Researcher: What is the target, and where does the binder sit?

Modeller: It is a putative glutathione-dependent formaldehyde-activating enzyme from Vibrio. A nanobody is modelled against a glutamate-rich stretch of strand, loop and helix near its C-terminus. All structures and outcomes here are computed, with no affinity measured.

Researcher: Here are the sequences, each numbered consecutively without antibody conventions.

Target: MHSPINIKCLCGLVTLQLTHLPERFSVCHCSSCQTWNGGPTMMAPCGENVVVLGKEHVKEYRSSEWARRAFCKECGSHMYSRFVNTGTFNIPAGHFASFAQMTMETQYFIDRKPGYYSFEDESETLTSEEVFALFTQSS

Starting nanobody: EVQLVESGGGVVQPGGSLRLSCVASRISKTIKAMAWYRQTPGNQRDWLATIPSDDDTIYADSVKGRFTVSRDNAKNTVYLQMNSLRPEDTALYYCRDNKRKYWGQGTLVTVSS

The two are predicted to dock like this:
Amino acid sequence: MHSPINIKCLCGLVTLQLTHLPERFSVCHCSSCQTWNGGPTMMAPCGENVVVLGKEHVKEYRSSEWARRAFCKECGSHMYSRFVNTGTFNIPAGHFASFAQMTMETQYFIDRKPGYYSFEDESETLTSEEVFALFTQSS
Amino acid sequence: EVQLVESGGGVVQPGGSLRLSCVASRISKTIKAMAWYRQTPGNQRDWLATIPSDDDTIYADSVKGRFTVSRDNAKNTVYLQMNSLRPEDTALYYCRDNKRKYWGQGTLVTVSS
């Protein structure tokens, strides 16, 4: 027996329940992420075993052929992204700020990062060419 | 201070093979993520291949199937095996540590008959 970890949107109407805290997150600097978040997206992979409570308050937006972004339609909190083909949940790392210590693993689209910020954390970086190759060659 | 040293360049005939090496020195840890680039005079560096820390090697379309990257962690060395070489593969070849953003000095490959 163990207690689930509960992640809530700002207004509390949407809850994500997990059984395991993520240990790593990755950063995406692409233009879609900048537009969606007002900055880079920091996402923690949480697998398929995520329970969504309050689904009636969730809006999913298909942001690409292979990915959907989900948010609370009452308060706007970004709750998760899902890959269409795997069903894997990626949860914004900020939801874990008081629960977990995480390590920054990879920065994607480093060649598209705006010049006005940088992370001092030592992490692997991939350019747009590398990211595209990764997704087309791993299928 | 990390230094990356490429070696193994030389002159080879079309259709030939070469193996380039990239050795990291002055660090106690294994190289985890490395990339290979090449450059011809007057042009920018072209990306060829990357070995990410925890994923399979990825390749630019221009070299996929002809070039292969491998790693020897005991020697702190990453290799680029180049097969079926063509005159247009003539270039200065560089390695890069993608985690720490360091470049090597390059090794010259010339493919000519």

We compare each trial with the best design so far, the reference. Does changing the binder's aspartate 54 to tyrosine, in CDR2, hurt binding?

Modeller: No, it is predicted to help, and is carried forward. Asp54 forms a salt bridge with the target's Arg24 but sits near the like-charged Glu105. Tyr54 packs against Glu105 instead, and the binder's Ile58 gains contact with Gln137. Relieving repulsion may outweigh losing the bridge.

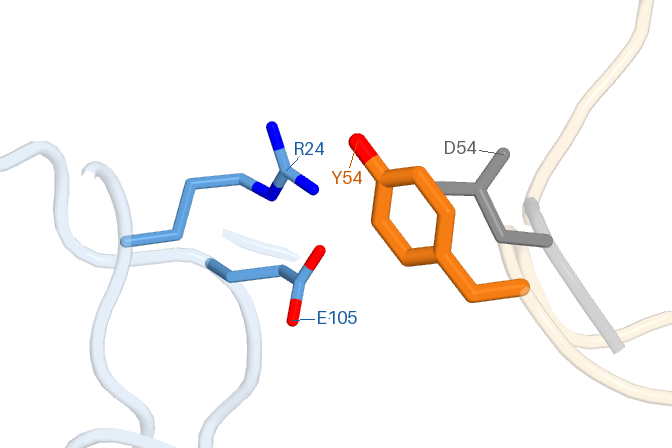
Aspartate 54 to tyrosine near Arg24 and Glu105, with the old side chain gray, the new one orange and target residues blue. Here and below, any dashes link polar atoms that lie close in one sampled model; the text goes by what most predictions agree on, which may be fewer bonds.

Researcher: Would adopting alanine 33 to threonine in CDR1, with proline 52 to leucine in CDR2, improve our hit?

Modeller: Yes, a predicted improvement, and the new reference. Ala33 only rests against the target's Glu124, whereas Thr33 hydrogen-bonds to it and to the Thr125 backbone. Leu52 packs on Glu124, which proline only grazes. The pose shifts, bringing the binder's Lys29 and Lys32 against target Glu122 while Tyr54 leaves Glu105. A small hydroxyl plausibly suits this polar strand, but the substitutions share the credit.

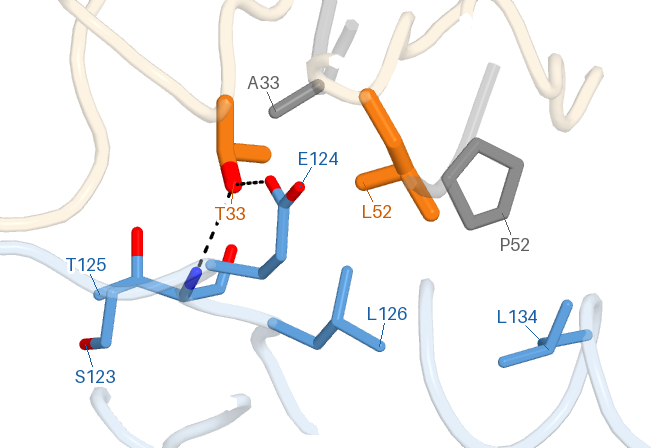
Alanine 33 to threonine and proline 52 to leucine, with target residues Ser123 to Leu126 and Leu134.

Researcher: How is the favourability of binding affected by alanine 35 to asparagine in CDR1, with lysine 101 to isoleucine in CDR3?

Modeller: It drops sharply in the prediction. Ala35 just brushes the target's Glu130, and Lys101 has no lasting contact. The variant cannot be placed reliably, so crowding by the larger asparagine is only a guess.

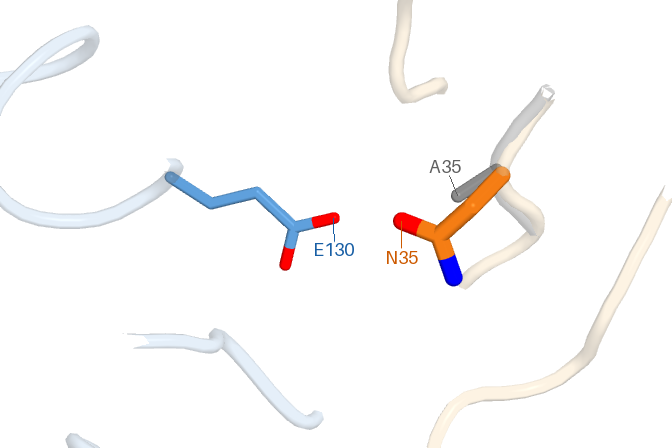
Alanine 35 to asparagine beside the target's Glu130.

Researcher: Is isoleucine 58 to leucine in CDR2, with lysine 99 to tyrosine in CDR3, better, worse or a tie?

Modeller: Predicted worse. Leu58 keeps isoleucine's contacts with the target's Ala133 and Leu134 and adds Glu130. Tyr99 trades lysine's hydrogen bonds to the Phe119 and Asp121 backbone for packing along Glu122 to Glu124. The pose moves and the binder's Lys29 and Lys32 lose their contacts, which may cost more than the new packing returns.

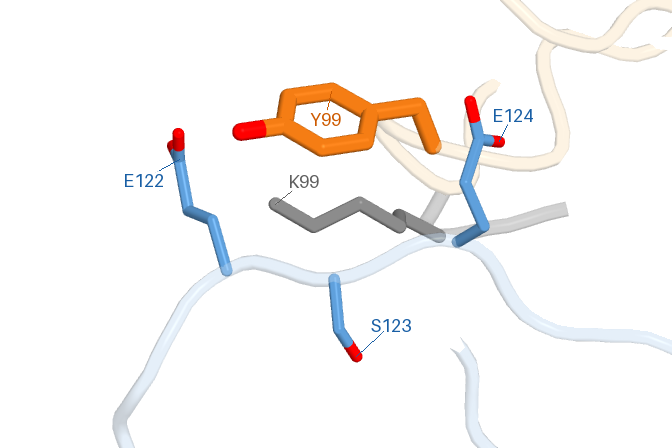
Lysine 99 to tyrosine near target Glu122, Ser123 and Glu124, with the old binder laid onto the new pose.

Researcher: Is isoleucine 58 to histidine, with asparagine 98 to leucine in CDR3, a downgrade?

Modeller: Yes, a large predicted downgrade, with no trustworthy pose. Asn98 hydrogen-bonds to the target's Thr125 backbone and Glu130, which a leucine side chain cannot do. Histidine also brings polarity to the position facing nonpolar Ala133 and Leu134. Either could be responsible.

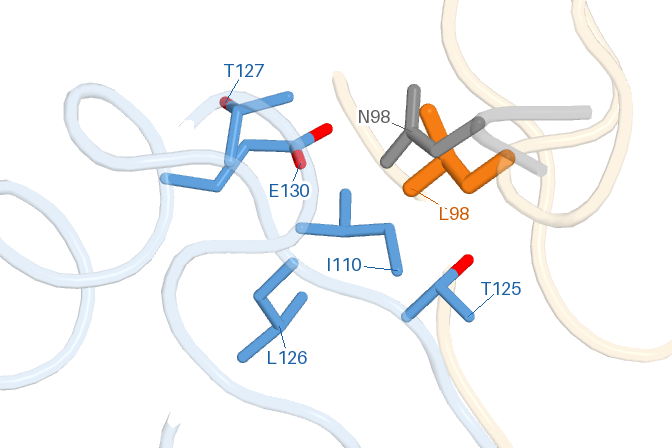
Asparagine 98 to leucine near target Thr125 and Glu130, with the variant laid onto the earlier pose.

Researcher: Does arginine 100 to lysine, in CDR3, hurt binding?

Modeller: Yes, it is predicted to hurt, although the charge stays and neither side chain touches the target consistently. Elsewhere, the binder's Ser53 and Ile58 gain packing while Lys29 and Lys32 lose theirs around target Glu122. The effect looks indirect, and local contacts do not explain it.

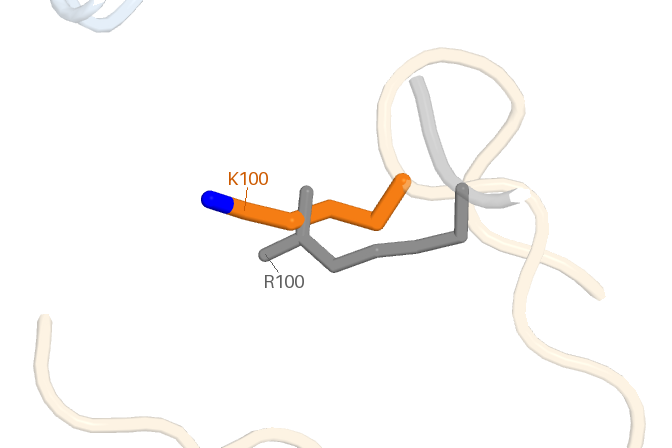
Arginine 100 to lysine, with no target residue close enough to draw.

Researcher: Would threonine 57 to asparagine in CDR2, with aspartate 97 to isoleucine in CDR3, improve on the reference?

Modeller: No, a major predicted setback. Either residue at 57 only skims the target's Gln137, and Ile97 loses aspartate's faint contact with Thr125. The binder's Lys32 also loses its packing, and Thr33 its bond to the Thr125 backbone. Asp97 may support the loops, though this pair cannot establish that.

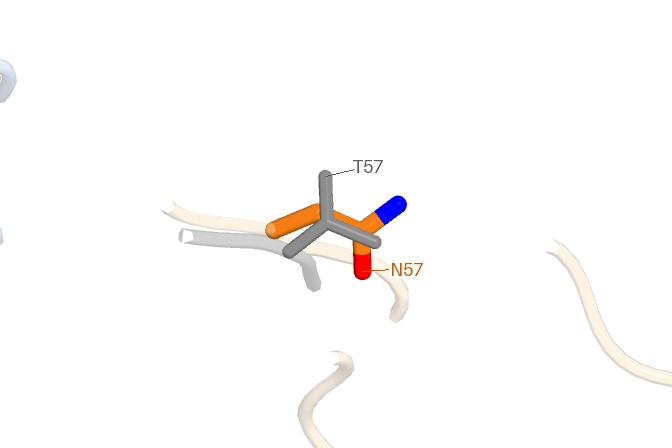
Threonine 57 to asparagine, with no target residue near enough to show.

Researcher: What happens to binding with alanine 35 to asparagine plus leucine 52 to arginine?

Modeller: It becomes much less favourable in the model, with no dependable pose. Arginine might seem suited to the target's Glu124, where Leu52 packs, but no salt bridge can be inferred. Both Asn35 variants fare badly, casting suspicion on that substitution without isolating it.

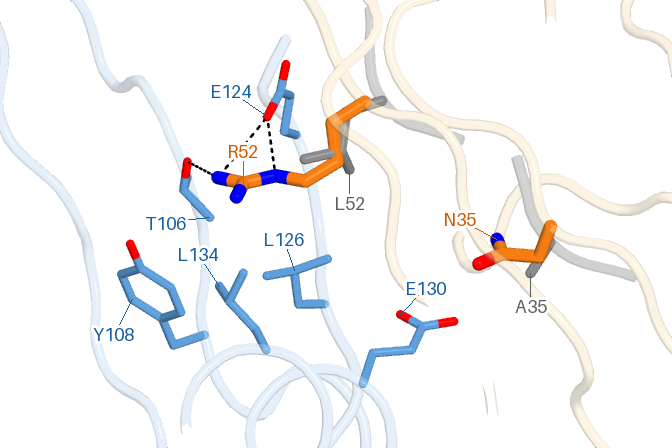
Leucine 52 to arginine and alanine 35 to asparagine, with target residues including Glu124, Leu126 and Glu130.

Researcher: How would you tag threonine 30 to glutamine in CDR1, with tyrosine 59 to leucine in CDR2?

Modeller: A predicted tie, so the reference stays. Gln30 loses threonine's marginal contact with the target's Glu122. Tyr59 grazes Ala133 and Gln137, while Leu59 hydrogen-bonds to Gln137 through its backbone, which needs no particular side chain.

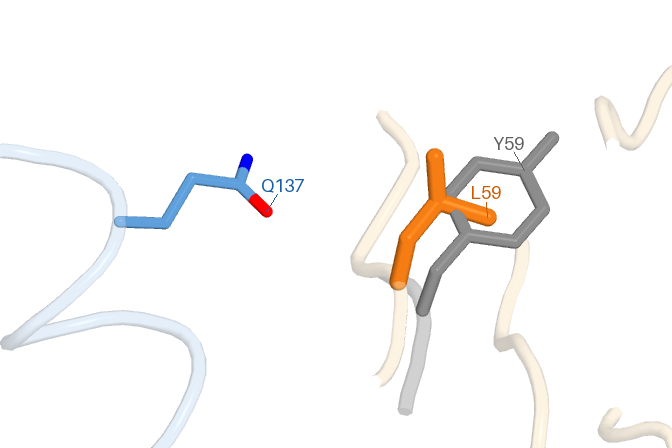
Tyrosine 59 to leucine beside the target's Gln137.

Researcher: Should lysine 29 to glycine in CDR1, with lysine 99 to arginine, count as a downgrade?

Modeller: No, essentially a lateral move in the prediction, and it is not kept. Gly29 gives up packing on the target's Glu122. Arg99 retains lysine's bonds to the Phe119 and Asp121 backbone, adds a salt bridge to Glu122 and rests on Thr125. Gain and loss may cancel.

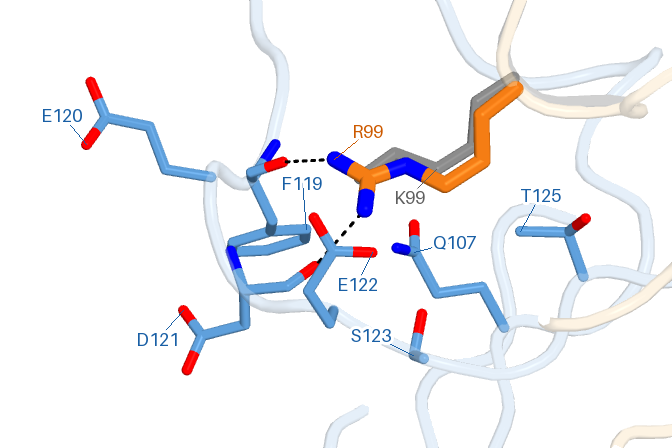
Lysine 99 to arginine, with target residues including Phe119, Asp121, Glu122 and Thr125.

Researcher: Does aspartate 97 to lysine, with lysine 99 to leucine, hurt binding?

Modeller: Yes, predicted binding suffers greatly. Lys97 finds no stable partner despite the acidic surface. In a shifted pose, Leu99 lies against the target's Ile110 and Asp111, without lysine's hydrogen bonds. The binder's Arg96 gains a salt bridge to Glu130, but Lys32's packing and Thr33's bond to Thr125 disappear, as in the other variant lacking Asp97.

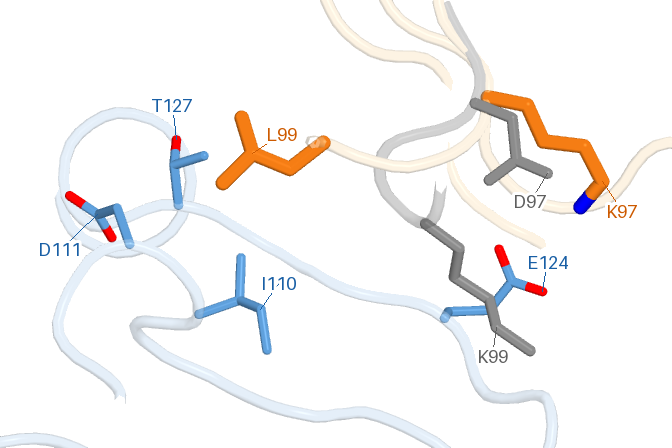
Lysine 99 to leucine and aspartate 97 to lysine near target Ile110, Asp111, Glu124 and Thr127, with the old binder laid onto the new pose.

Researcher: Would threonine 30 to arginine, with lysine 101 to histidine, improve our hit?

Modeller: No, a large predicted setback. Neither new residue engages the target steadily, and the old ones contribute little directly. The binder's Thr33 stops packing on target Thr125, and Lys99 loses its bond to Phe119. These changes hardly explain so large a drop.

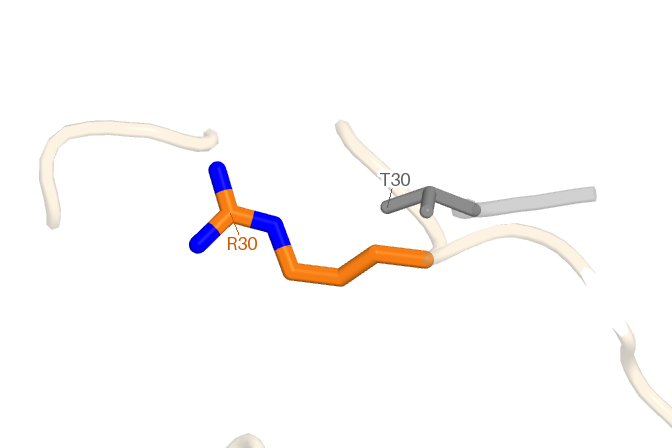
Threonine 30 to arginine, with no target residue within drawing range.

Researcher: How does binding respond to leucine 52 to isoleucine, with tyrosine 59 to tryptophan?

Modeller: Its predicted favourability goes down. Ile52 still packs on the target's Glu124, and Trp59 gains a backbone bond to Gln137. However, the binder's Thr33 loses its hydrogen bond to Glu124 and its packing on Thr125. Isoleucine's branching near the backbone might disturb Thr33, though tryptophan could contribute.

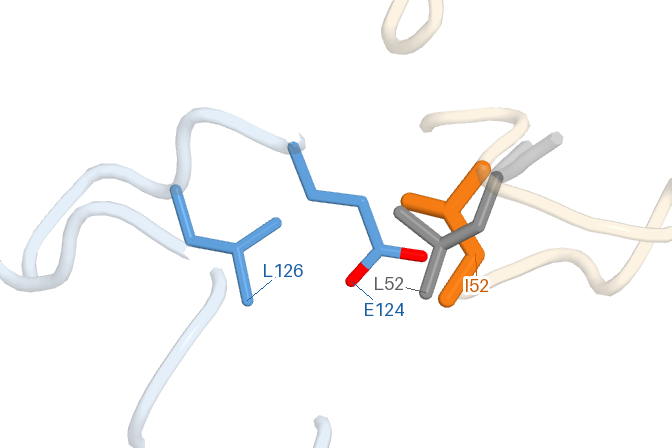
Leucine 52 to isoleucine beside the target's Glu124 and Leu126.

Researcher: Better, worse or tie for aspartate 56 to leucine in CDR2, with lysine 99 to leucine?

Modeller: Predicted better, and it becomes the reference. Asp56 has no steady partner, while Leu56 lightly touches the target's Leu134. Leu99 exchanges lysine's hydrogen bonds for packing on Glu122 and Thr125. The binder's Thr33 and Thr57 gain backbone bonds to Glu124 and Gln137 respectively, and Tyr54 packs on Glu124, although Asn98 leaves Thr125. Shedding a negative charge near an acidic target may help. Leu99 also appears in the poor Lys97 variant, so its company evidently matters.

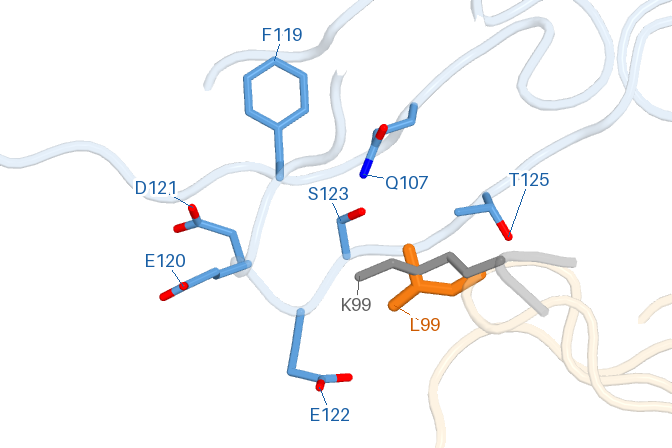
Lysine 99 to leucine, with target residues including Phe119, Asp121, Glu122 and Thr125.

Researcher: Is tyrosine 54 to asparagine, with leucine 99 to tyrosine, a downgrade?

Modeller: No, the prediction is essentially level, so the reference stands. Asn54 gives up most of tyrosine's contact with the target's Glu124. Tyr99 keeps the packing on Glu122 and Thr125 and adds hydrogen bonds to Phe119, Glu120 and Thr125, perhaps compensating. Tyrosine at 99 is therefore not always costly.

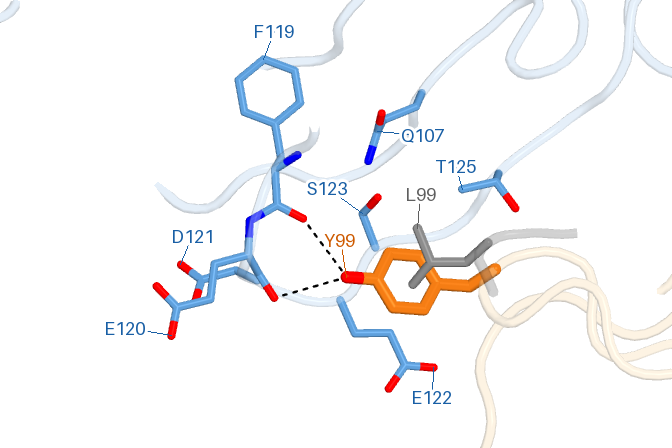
Leucine 99 to tyrosine, with target residues including Phe119, Glu120, Glu122 and Thr125.

Researcher: Which design is best overall?

Modeller: The one carrying Thr33, Leu52, Tyr54, Leu56 and Leu99. It has a confidently modelled interface and far better predicted binding than the start.

Final nanobody: EVQLVESGGGVVQPGGSLRLSCVASRISKTIKTMAWYRQTPGNQRDWLATILSYDLTIYADSVKGRFTVSRDNAKNTVYLQMNSLRPEDTALYYCRDNLRKYWGQGTLVTVSS

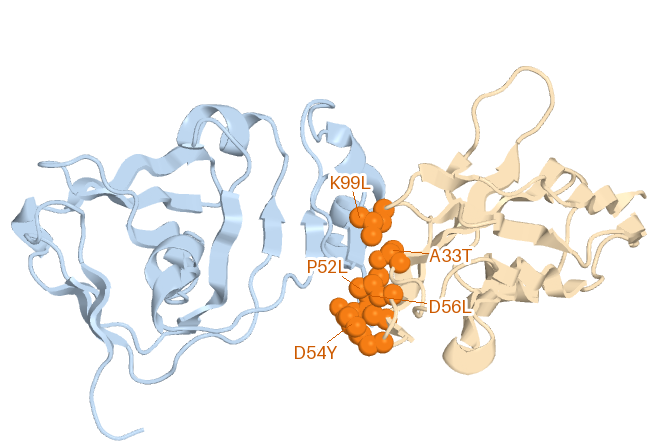
The whole final complex, with the target pale blue, the binder pale orange and side chains differing from the start as orange spheres.

Researcher: What does this target want from a binder?

Modeller: Along the target's Glu122 to Thr125, the predictions favor small hydrogen-bonding side chains at binder positions 33 and 53, surrounded by packing from Lys32, Leu52 and Tyr54. Arg100 supplies a salt bridge to Glu122, and position 99 accepts leucine, tyrosine or a basic residue, depending on the other substitutions. On the target's helix, Glu130 takes hydrogen bonds from the binder's Trp47, Thr50 and Asn98, while nonpolar Ile58 covers Ala133 and Leu134.

The predictions favor neutral residues over aspartate at binder positions 54 and 56, but adding positive charge is no general remedy. Avoid lysine at 100, and be wary of replacing Ala35, Asp97, Asn98 or Lys101, although the evidence for those four comes only from paired substitutions.